# Substitutions in a minibinder against an Acetobacter orientalis DUF6876 domain-containing protein

Target sequence: MIKLNELAQYTGSEHFYLYNGNLVLTDGIRYLMDNGCAWLIDIIVSVRGLPAIQAEDFEAWTLTVDLETHTAKVIATDGDKGDGAVTLYRQNIEYTDCPVKELKLYVSREGHRKTIMLNSEY

Starting binder, 66 residues: QKLKTYLEILQEIKEEVKKEYGVKAYNKAFNEVYKEAFDKGIFSLLLNEEEKKKYKELIEEYIKKQ

Predicted starting complex, target first:
Amino acid sequence: MIKLNELAQYTGSEHFYLYNGNLVLTDGIRYLMDNGCAWLIDIIVSVRGLPAIQAEDFEAWTLTVDLETHTAKVIATDGDKGDGAVTLYRQNIEYTDCPVKELKLYVSREGHRKTIMLNSEY
Amino acid sequence: QKLKTYLEILQEIKEEVKKEYGVKAYNKAFNEVYKEAFDKGIFSLLLNEEEKKKYKELIEEYIKKQ
């Protein structure tokens, strides 16, 4: 299970994990996958083909969890380019046992690949 | 024959299992299977429908043992 004190340790990444030819994961994302949040990575990967997502070099992902109902919402934006953030993708999550109220992730183009990372690893 | 990647097959199995057993029951099994497949580097492995059935049965066994 995710613990906030462990999550806070991911302030940069020592290792990078190739997901496929276009996508790379950080140590912090590996921590999420290892601690019950692989489904979140699956969602982020599942939308890579959407034109709104493909058009962006930077994506800001926020998972918001209702700890009492065990539901959540995930929202991806372009990160606010001075005119307010544009929503790229939104999904309601019927169930999660994620124990933290909020996770913030970034997806950033680095060369010909995009890297998924924790906001603290940016 | 109609081949699909392991990842595509996992998405199909996810939706089928979610309908049959509910979202809570599948969640834990899915996280473990997804993590293991990533660790083994097999997401691009091509599977047929018979192999899909085998993997779905394995996931159902995980669910029943939880």

The site centers on a helical stretch of the target bearing Ala38, Trp39 and Asp42, flanked by Tyr19 and by a loop containing Glu94, Tyr95 and Asp97. The starting binder meets it mainly through helix 2. All structures here are predictions, and effects on binding are computed from their interfaces, not measured.

## Leu10 to His

Problem: Binder Leu10, in helix 1, makes no consistent target contact. What does histidine do here?

Solution: The variant scores far below the starting design. It has no reliable docked position, so contacts cannot explain the loss. Leucine may support the binder's own fold.

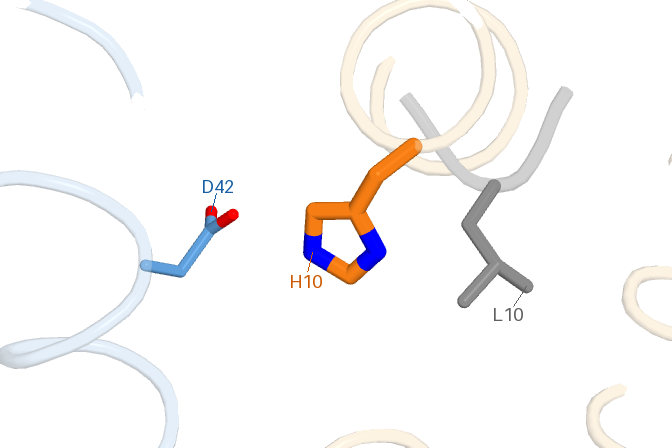
Leu10 to His near target Asp42, with the old side chain gray, the new one orange and target residues blue. Here and below, any dashes link polar atoms that lie close in one sampled model; the text follows the consensus of the predictions, so the two can differ.

## Phe30 to Ile and Tyr34 to Leu

Problem: What happens when two aromatics in binder helix 2, Phe30 and Tyr34, become isoleucine and leucine?

Solution: Predicted binding is much weaker. Phe30 rests against target Trp39 and Asp42, while Tyr34 hydrogen-bonds to target Tyr19 and touches Met33, Ala38 and Asp42. Without these rings no convincing complex emerges, though neither substitution can be blamed separately.

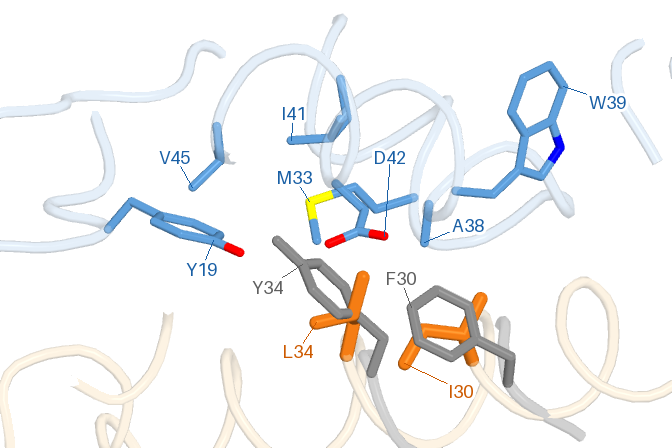
Phe30 to Ile and Tyr34 to Leu, with target Tyr19, Trp39 and Asp42.

## Phe43 to Leu

Problem: Binder Phe43 lies in the loop after helix 2. How does leucine compare?

Solution: It scores far below the start. The ring lies against target Tyr19, and with leucine the binder's placement becomes uncertain. A flat aromatic face may suit that tyrosine better than a branched chain.

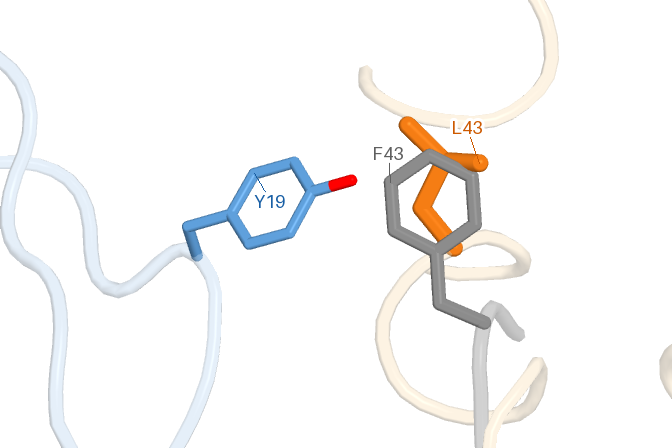
Phe43 to Leu beside target Tyr19.

## Phe30 to Val

Problem: What follows from changing only binder Phe30, to valine?

Solution: The variant is predicted to bind far more weakly. It cannot be docked with confidence. Valine is probably too short to cover target Trp39 and Asp42 as the ring does, and it is also a poorer helix former.

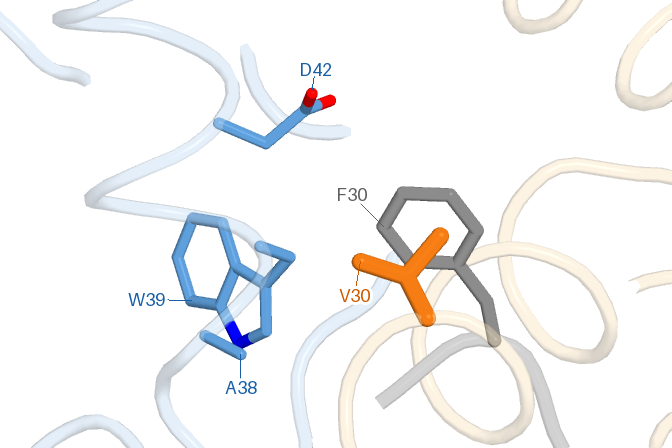
Phe30 to Val, with target Ala38, Trp39 and Asp42.

## Lys14 to Asn

Problem: How does the binder respond when Lys14 in helix 1 becomes asparagine?

Solution: It scores far below the starting design. Lysine forms a salt bridge with target Asp42, which short, neutral asparagine cannot reproduce. That loss may be why the model finds no dependable arrangement.

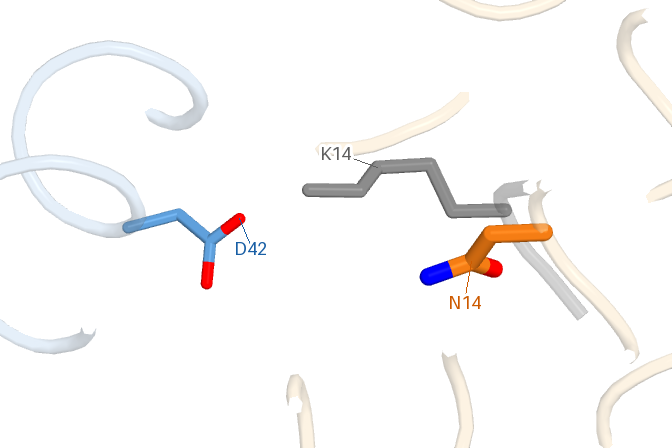
Lys14 to Asn near target Asp42, with the variant laid onto the earlier pose.

## Asn31 to Leu

Problem: What is the effect of leucine in place of binder Asn31, in helix 2?

Solution: Binding is expected to be much weaker. Asparagine hydrogen-bonds to the target backbone at Gly36, Ala38 and Trp39. Leucine is similar in size but cannot make these bonds, a likely reason the complex becomes ill defined.

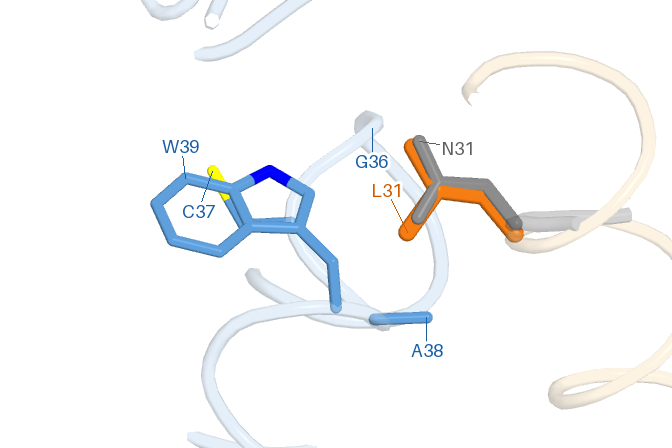
Asn31 to Leu overlaid on the earlier pose, with target Gly36 through Trp39.

## Lys28 to Arg

Problem: Binder Lys28, in helix 2, becomes arginine, keeping its charge. What changes?

Solution: The variant is predicted to bind more tightly and becomes the best design so far. Lysine has no regular partner, whereas arginine forms a salt bridge with target Asp97, perhaps because its broad guanidinium group reaches the acid more easily. Elsewhere, binder Lys14 loses its bridge to target Asp42, and binder Tyr34 leaves target Met33.

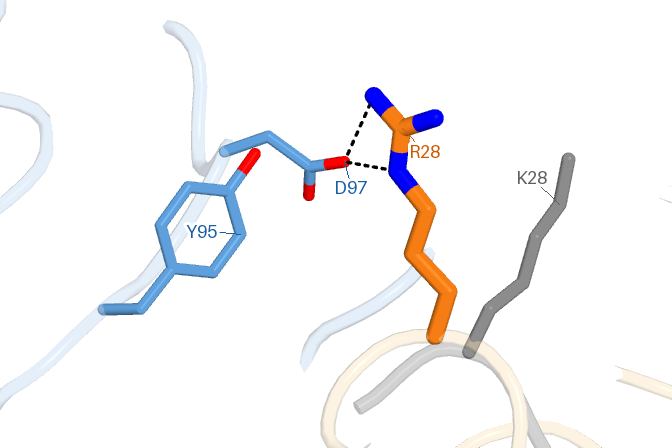
Lys28 to Arg, with target Tyr95 and Asp97.

## Val23 to Leu and Tyr34 to Met

Problem: With Arg28 carried forward, how do Val23 to Leu and Tyr34 to Met fare in binder helix 2?

Solution: The pair scores far below the best design so far. Val23 sits against target Glu94 and Tyr95, and Tyr34 against target Tyr19, Ala38 and Asp42. The variant has no trustworthy placement. Leucine's extra bulk or the loss of tyrosine's ring and hydroxyl could be responsible.

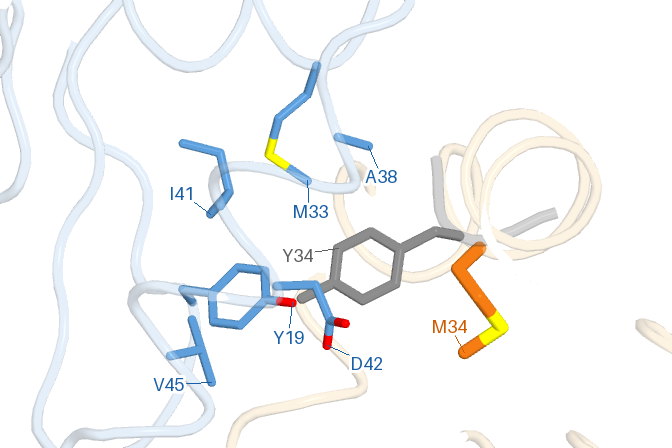
Tyr34 to Met, with target Tyr19, Ala38 and Asp42.

## Phe30 to Tyr

Problem: What does adding a hydroxyl do, turning binder Phe30 into tyrosine?

Solution: The variant is predicted to bind much more weakly. The fit against target Trp39 and Asp42 gives way to uncertain docking. There may be neither room nor a hydrogen-bond partner for the hydroxyl.

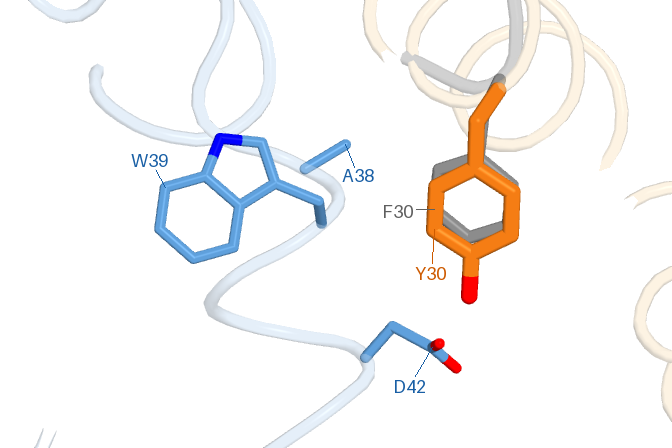
Phe30 to Tyr overlaid on the earlier pose, with target Ala38, Trp39 and Asp42.

## Phe30 to Ala

Problem: And if binder Phe30 becomes alanine?

Solution: This scores far below the best design so far, with no clear binding position. Alanine favors helices, so the likelier cause is the missing ring against target Trp39 and Asp42.

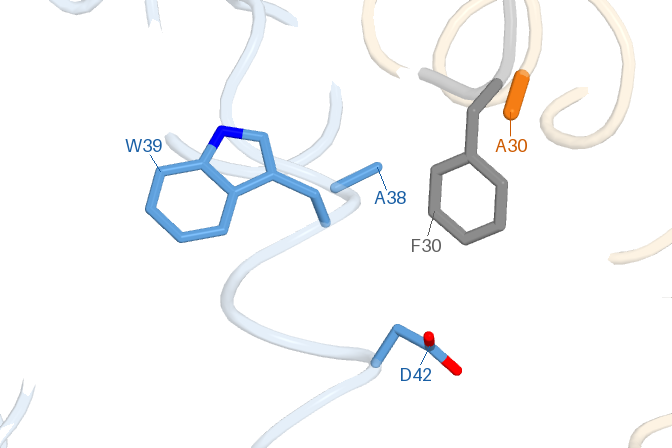
Phe30 to Ala overlaid on the earlier pose, with target Ala38, Trp39 and Asp42.

## Asn31 to Gln and Phe43 to Leu

Problem: What comes of combining Asn31 to Gln with Phe43 to Leu in the binder?

Solution: Computed binding is far weaker. No reliable complex remains to show position 31 bonding to the target backbone or position 43 meeting target Tyr19. Leu43 alone already harms the starting design, so glutamine's own effect is unknown.

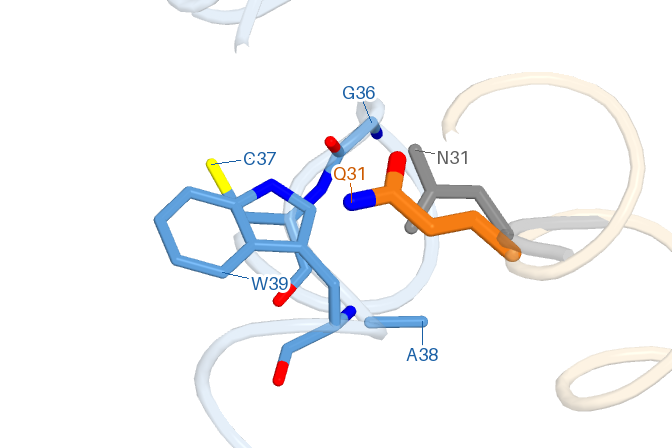
Asn31 to Gln overlaid on the earlier pose, with target Gly36 through Trp39.

## Tyr34 to Ser

Problem: How does small, polar serine compare with binder Tyr34?

Solution: It scores above the best design so far and is carried forward. Serine gives up tyrosine's hydrogen bond to target Tyr19 for one to Asp42, staying against Ala38 and Asp42. The binder shifts, plausibly because the smaller residue lets it settle differently. Its Tyr6 now hydrogen-bonds to target Asp42 and touches Ser46, while its Asn31 loses the bond to target Gly36 and the packing against Ala38.

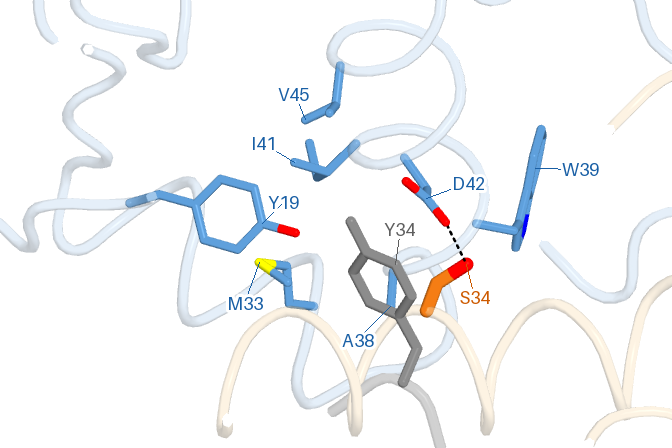
Tyr34 to Ser, with target Tyr19, Ala38 and Asp42.

## Val23 to Asn and Asn31 to Tyr

Problem: In this shifted binder, what do Val23 to Asn and Asn31 to Tyr do together?

Solution: They score far below the best design so far, leaving the docking unresolved. Tyrosine may be too large where Asn31 bonds to the backbone of target Ala38 and Trp39, or asparagine may replace valine poorly against target Glu94 and Tyr95. The effects cannot be separated.

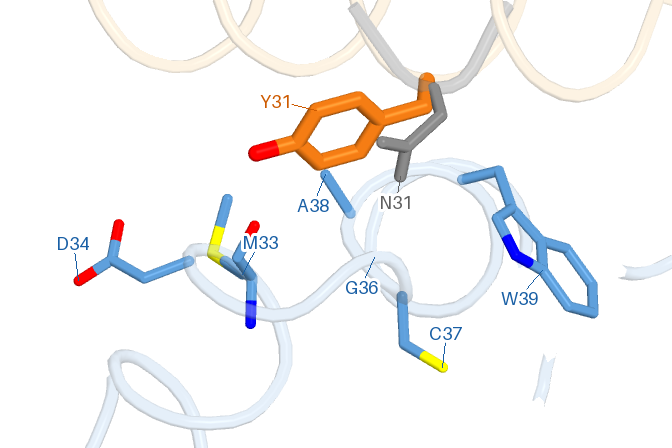
Asn31 to Tyr overlaid on the earlier pose, with target Gly36, Ala38 and Trp39.

## Asn31 to Asp

Problem: Aspartate resembles binder Asn31 in shape but is negative. How does it fare?

Solution: It is predicted to bind far more weakly. Asp31 leaves the backbone of target Ala38 and Trp39 for a salt bridge with Arg90, in a different pose. Binder Lys18 stops packing against target Glu94, and binder Ile42 loses its backbone hydrogen bond to target Tyr19. The added charge may disfavor the original site in this sequence context.

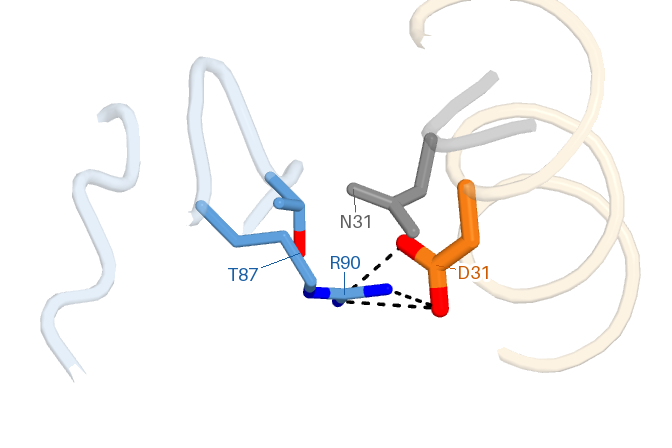
Asn31 to Asp near target Thr87 and Arg90, with the old binder laid onto the new pose.

## Leu10 to His, with Arg28 and Ser34 present

Problem: What does Leu10 to His do now that the binder has shifted?

Solution: It scores below the best design so far. Leucine grazes target Ser46, whereas histidine brushes Asp42, and binder Tyr55 loses its hydrogen bond to that aspartate. As before, histidine may disturb the binder's internal packing.

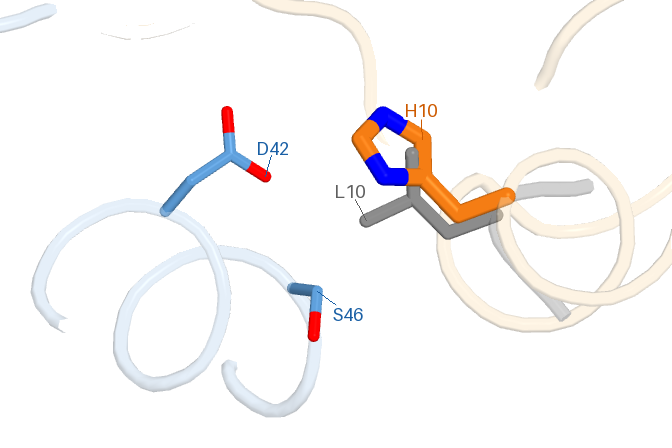
Leu10 to His, with target Asp42 and Ser46.

## Asn31 to Asp and Tyr55 to Lys

Problem: What if Asn31 to Asp comes with Tyr55 to Lys, in binder helix 3?

Solution: The variant is predicted to bind more tightly, and both substitutions are kept. Asp31 retains asparagine's bonds to the backbone of target Ala38 and Trp39. Lys55 only skims target Asp42, where tyrosine makes a hydrogen bond, and binder Tyr6 gains contact with target Val45. Since Asp31 alone scores so poorly, Lys55 appears to make it acceptable, perhaps by offsetting its charge near an acidic surface. Lys55 alone is untested.

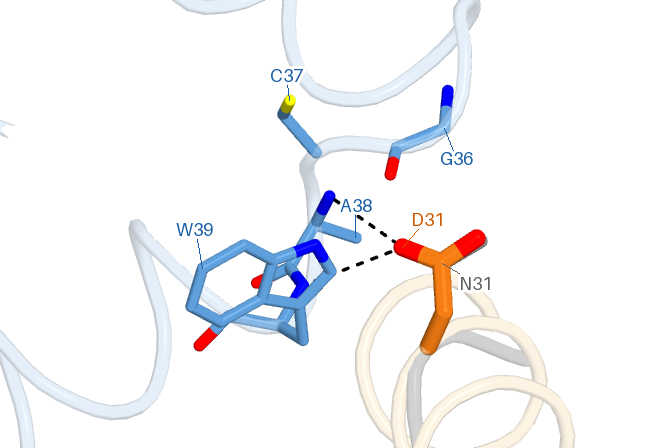
Asn31 to Asp, with target Gly36 through Trp39.

## Ser34 to Phe

Problem: What happens when binder Ser34 becomes phenylalanine, putting a ring back?

Solution: The variant scores far below the best design so far. The ring adds contacts with target Tyr19, Met33 and Ile41 but forfeits serine's hydrogen bond to Asp42. Covering that acid with a nonpolar group may cost more than the extra packing returns.

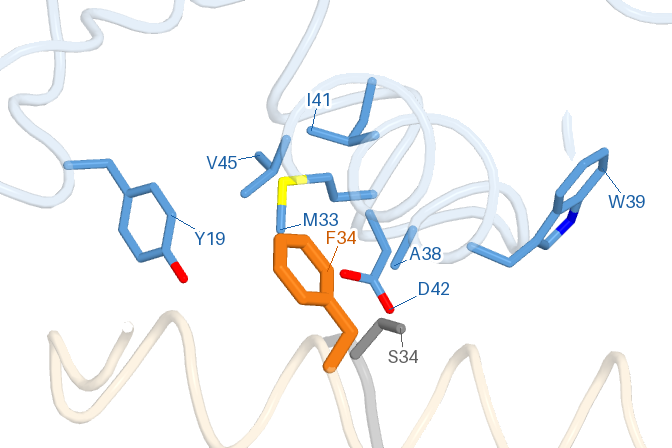
Ser34 to Phe, with target Tyr19, Met33, Ile41 and Asp42.

## Val23 to Ala

Problem: What is the effect of trimming binder Val23 to alanine?

Solution: Predicted binding is about the same, and valine stays. Alanine still touches target Glu94 but no longer Tyr95, while binder Arg28 gains packing against target Asp97. Valine's extra reach seems to matter little.

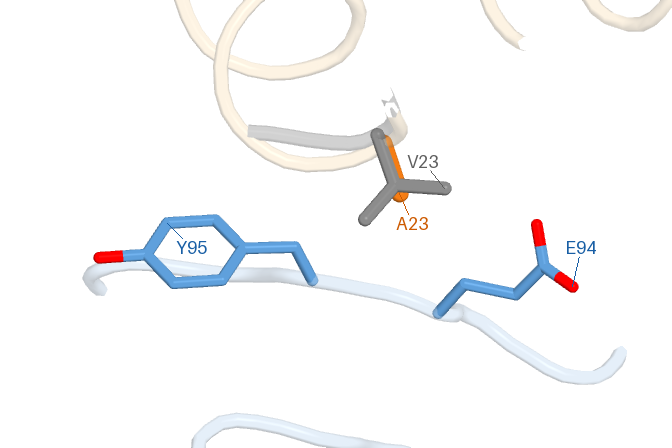
Val23 to Ala, with target Glu94 and Tyr95.

## What the predictions favor

The best design overall combines Lys28 to Arg, Asn31 to Asp, Tyr34 to Ser and Tyr55 to Lys. It scores far above the start, with a confidently predicted interface.

Final binder: QKLKTYLEILQEIKEEVKKEYGVKAYNRAFDEVSKEAFDKGIFSLLLNEEEKKKKKELIEEYIKKQ

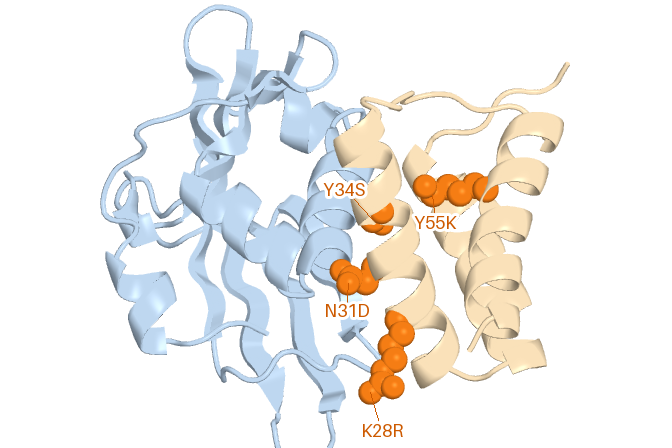
The final complex, with the target pale blue, the binder pale orange and side chains that differ from the start as orange spheres.

The predictions favor an interface built around binder helix 2: phenylalanine at 30 against target Trp39, a small hydrogen-bonding serine at 34 for target Asp42, and arginine at 28 for target Asp97. Position 31 suits a short polar residue that bonds to the target backbone, either asparagine or, alongside Lys55, aspartate.

Around this center, they favor keeping binder Leu10 and an aromatic Phe43 against target Tyr19. Binder Tyr6, Leu7 and Phe38 also supply modelled packing, though none is varied, and position 23 tolerates alanine.

They disfavor shrinking Phe30 or giving it a hydroxyl, placing leucine or an uncompensated negative charge at 31, and trading the serine at 34 for a nonpolar ring, even one that touches more of the target.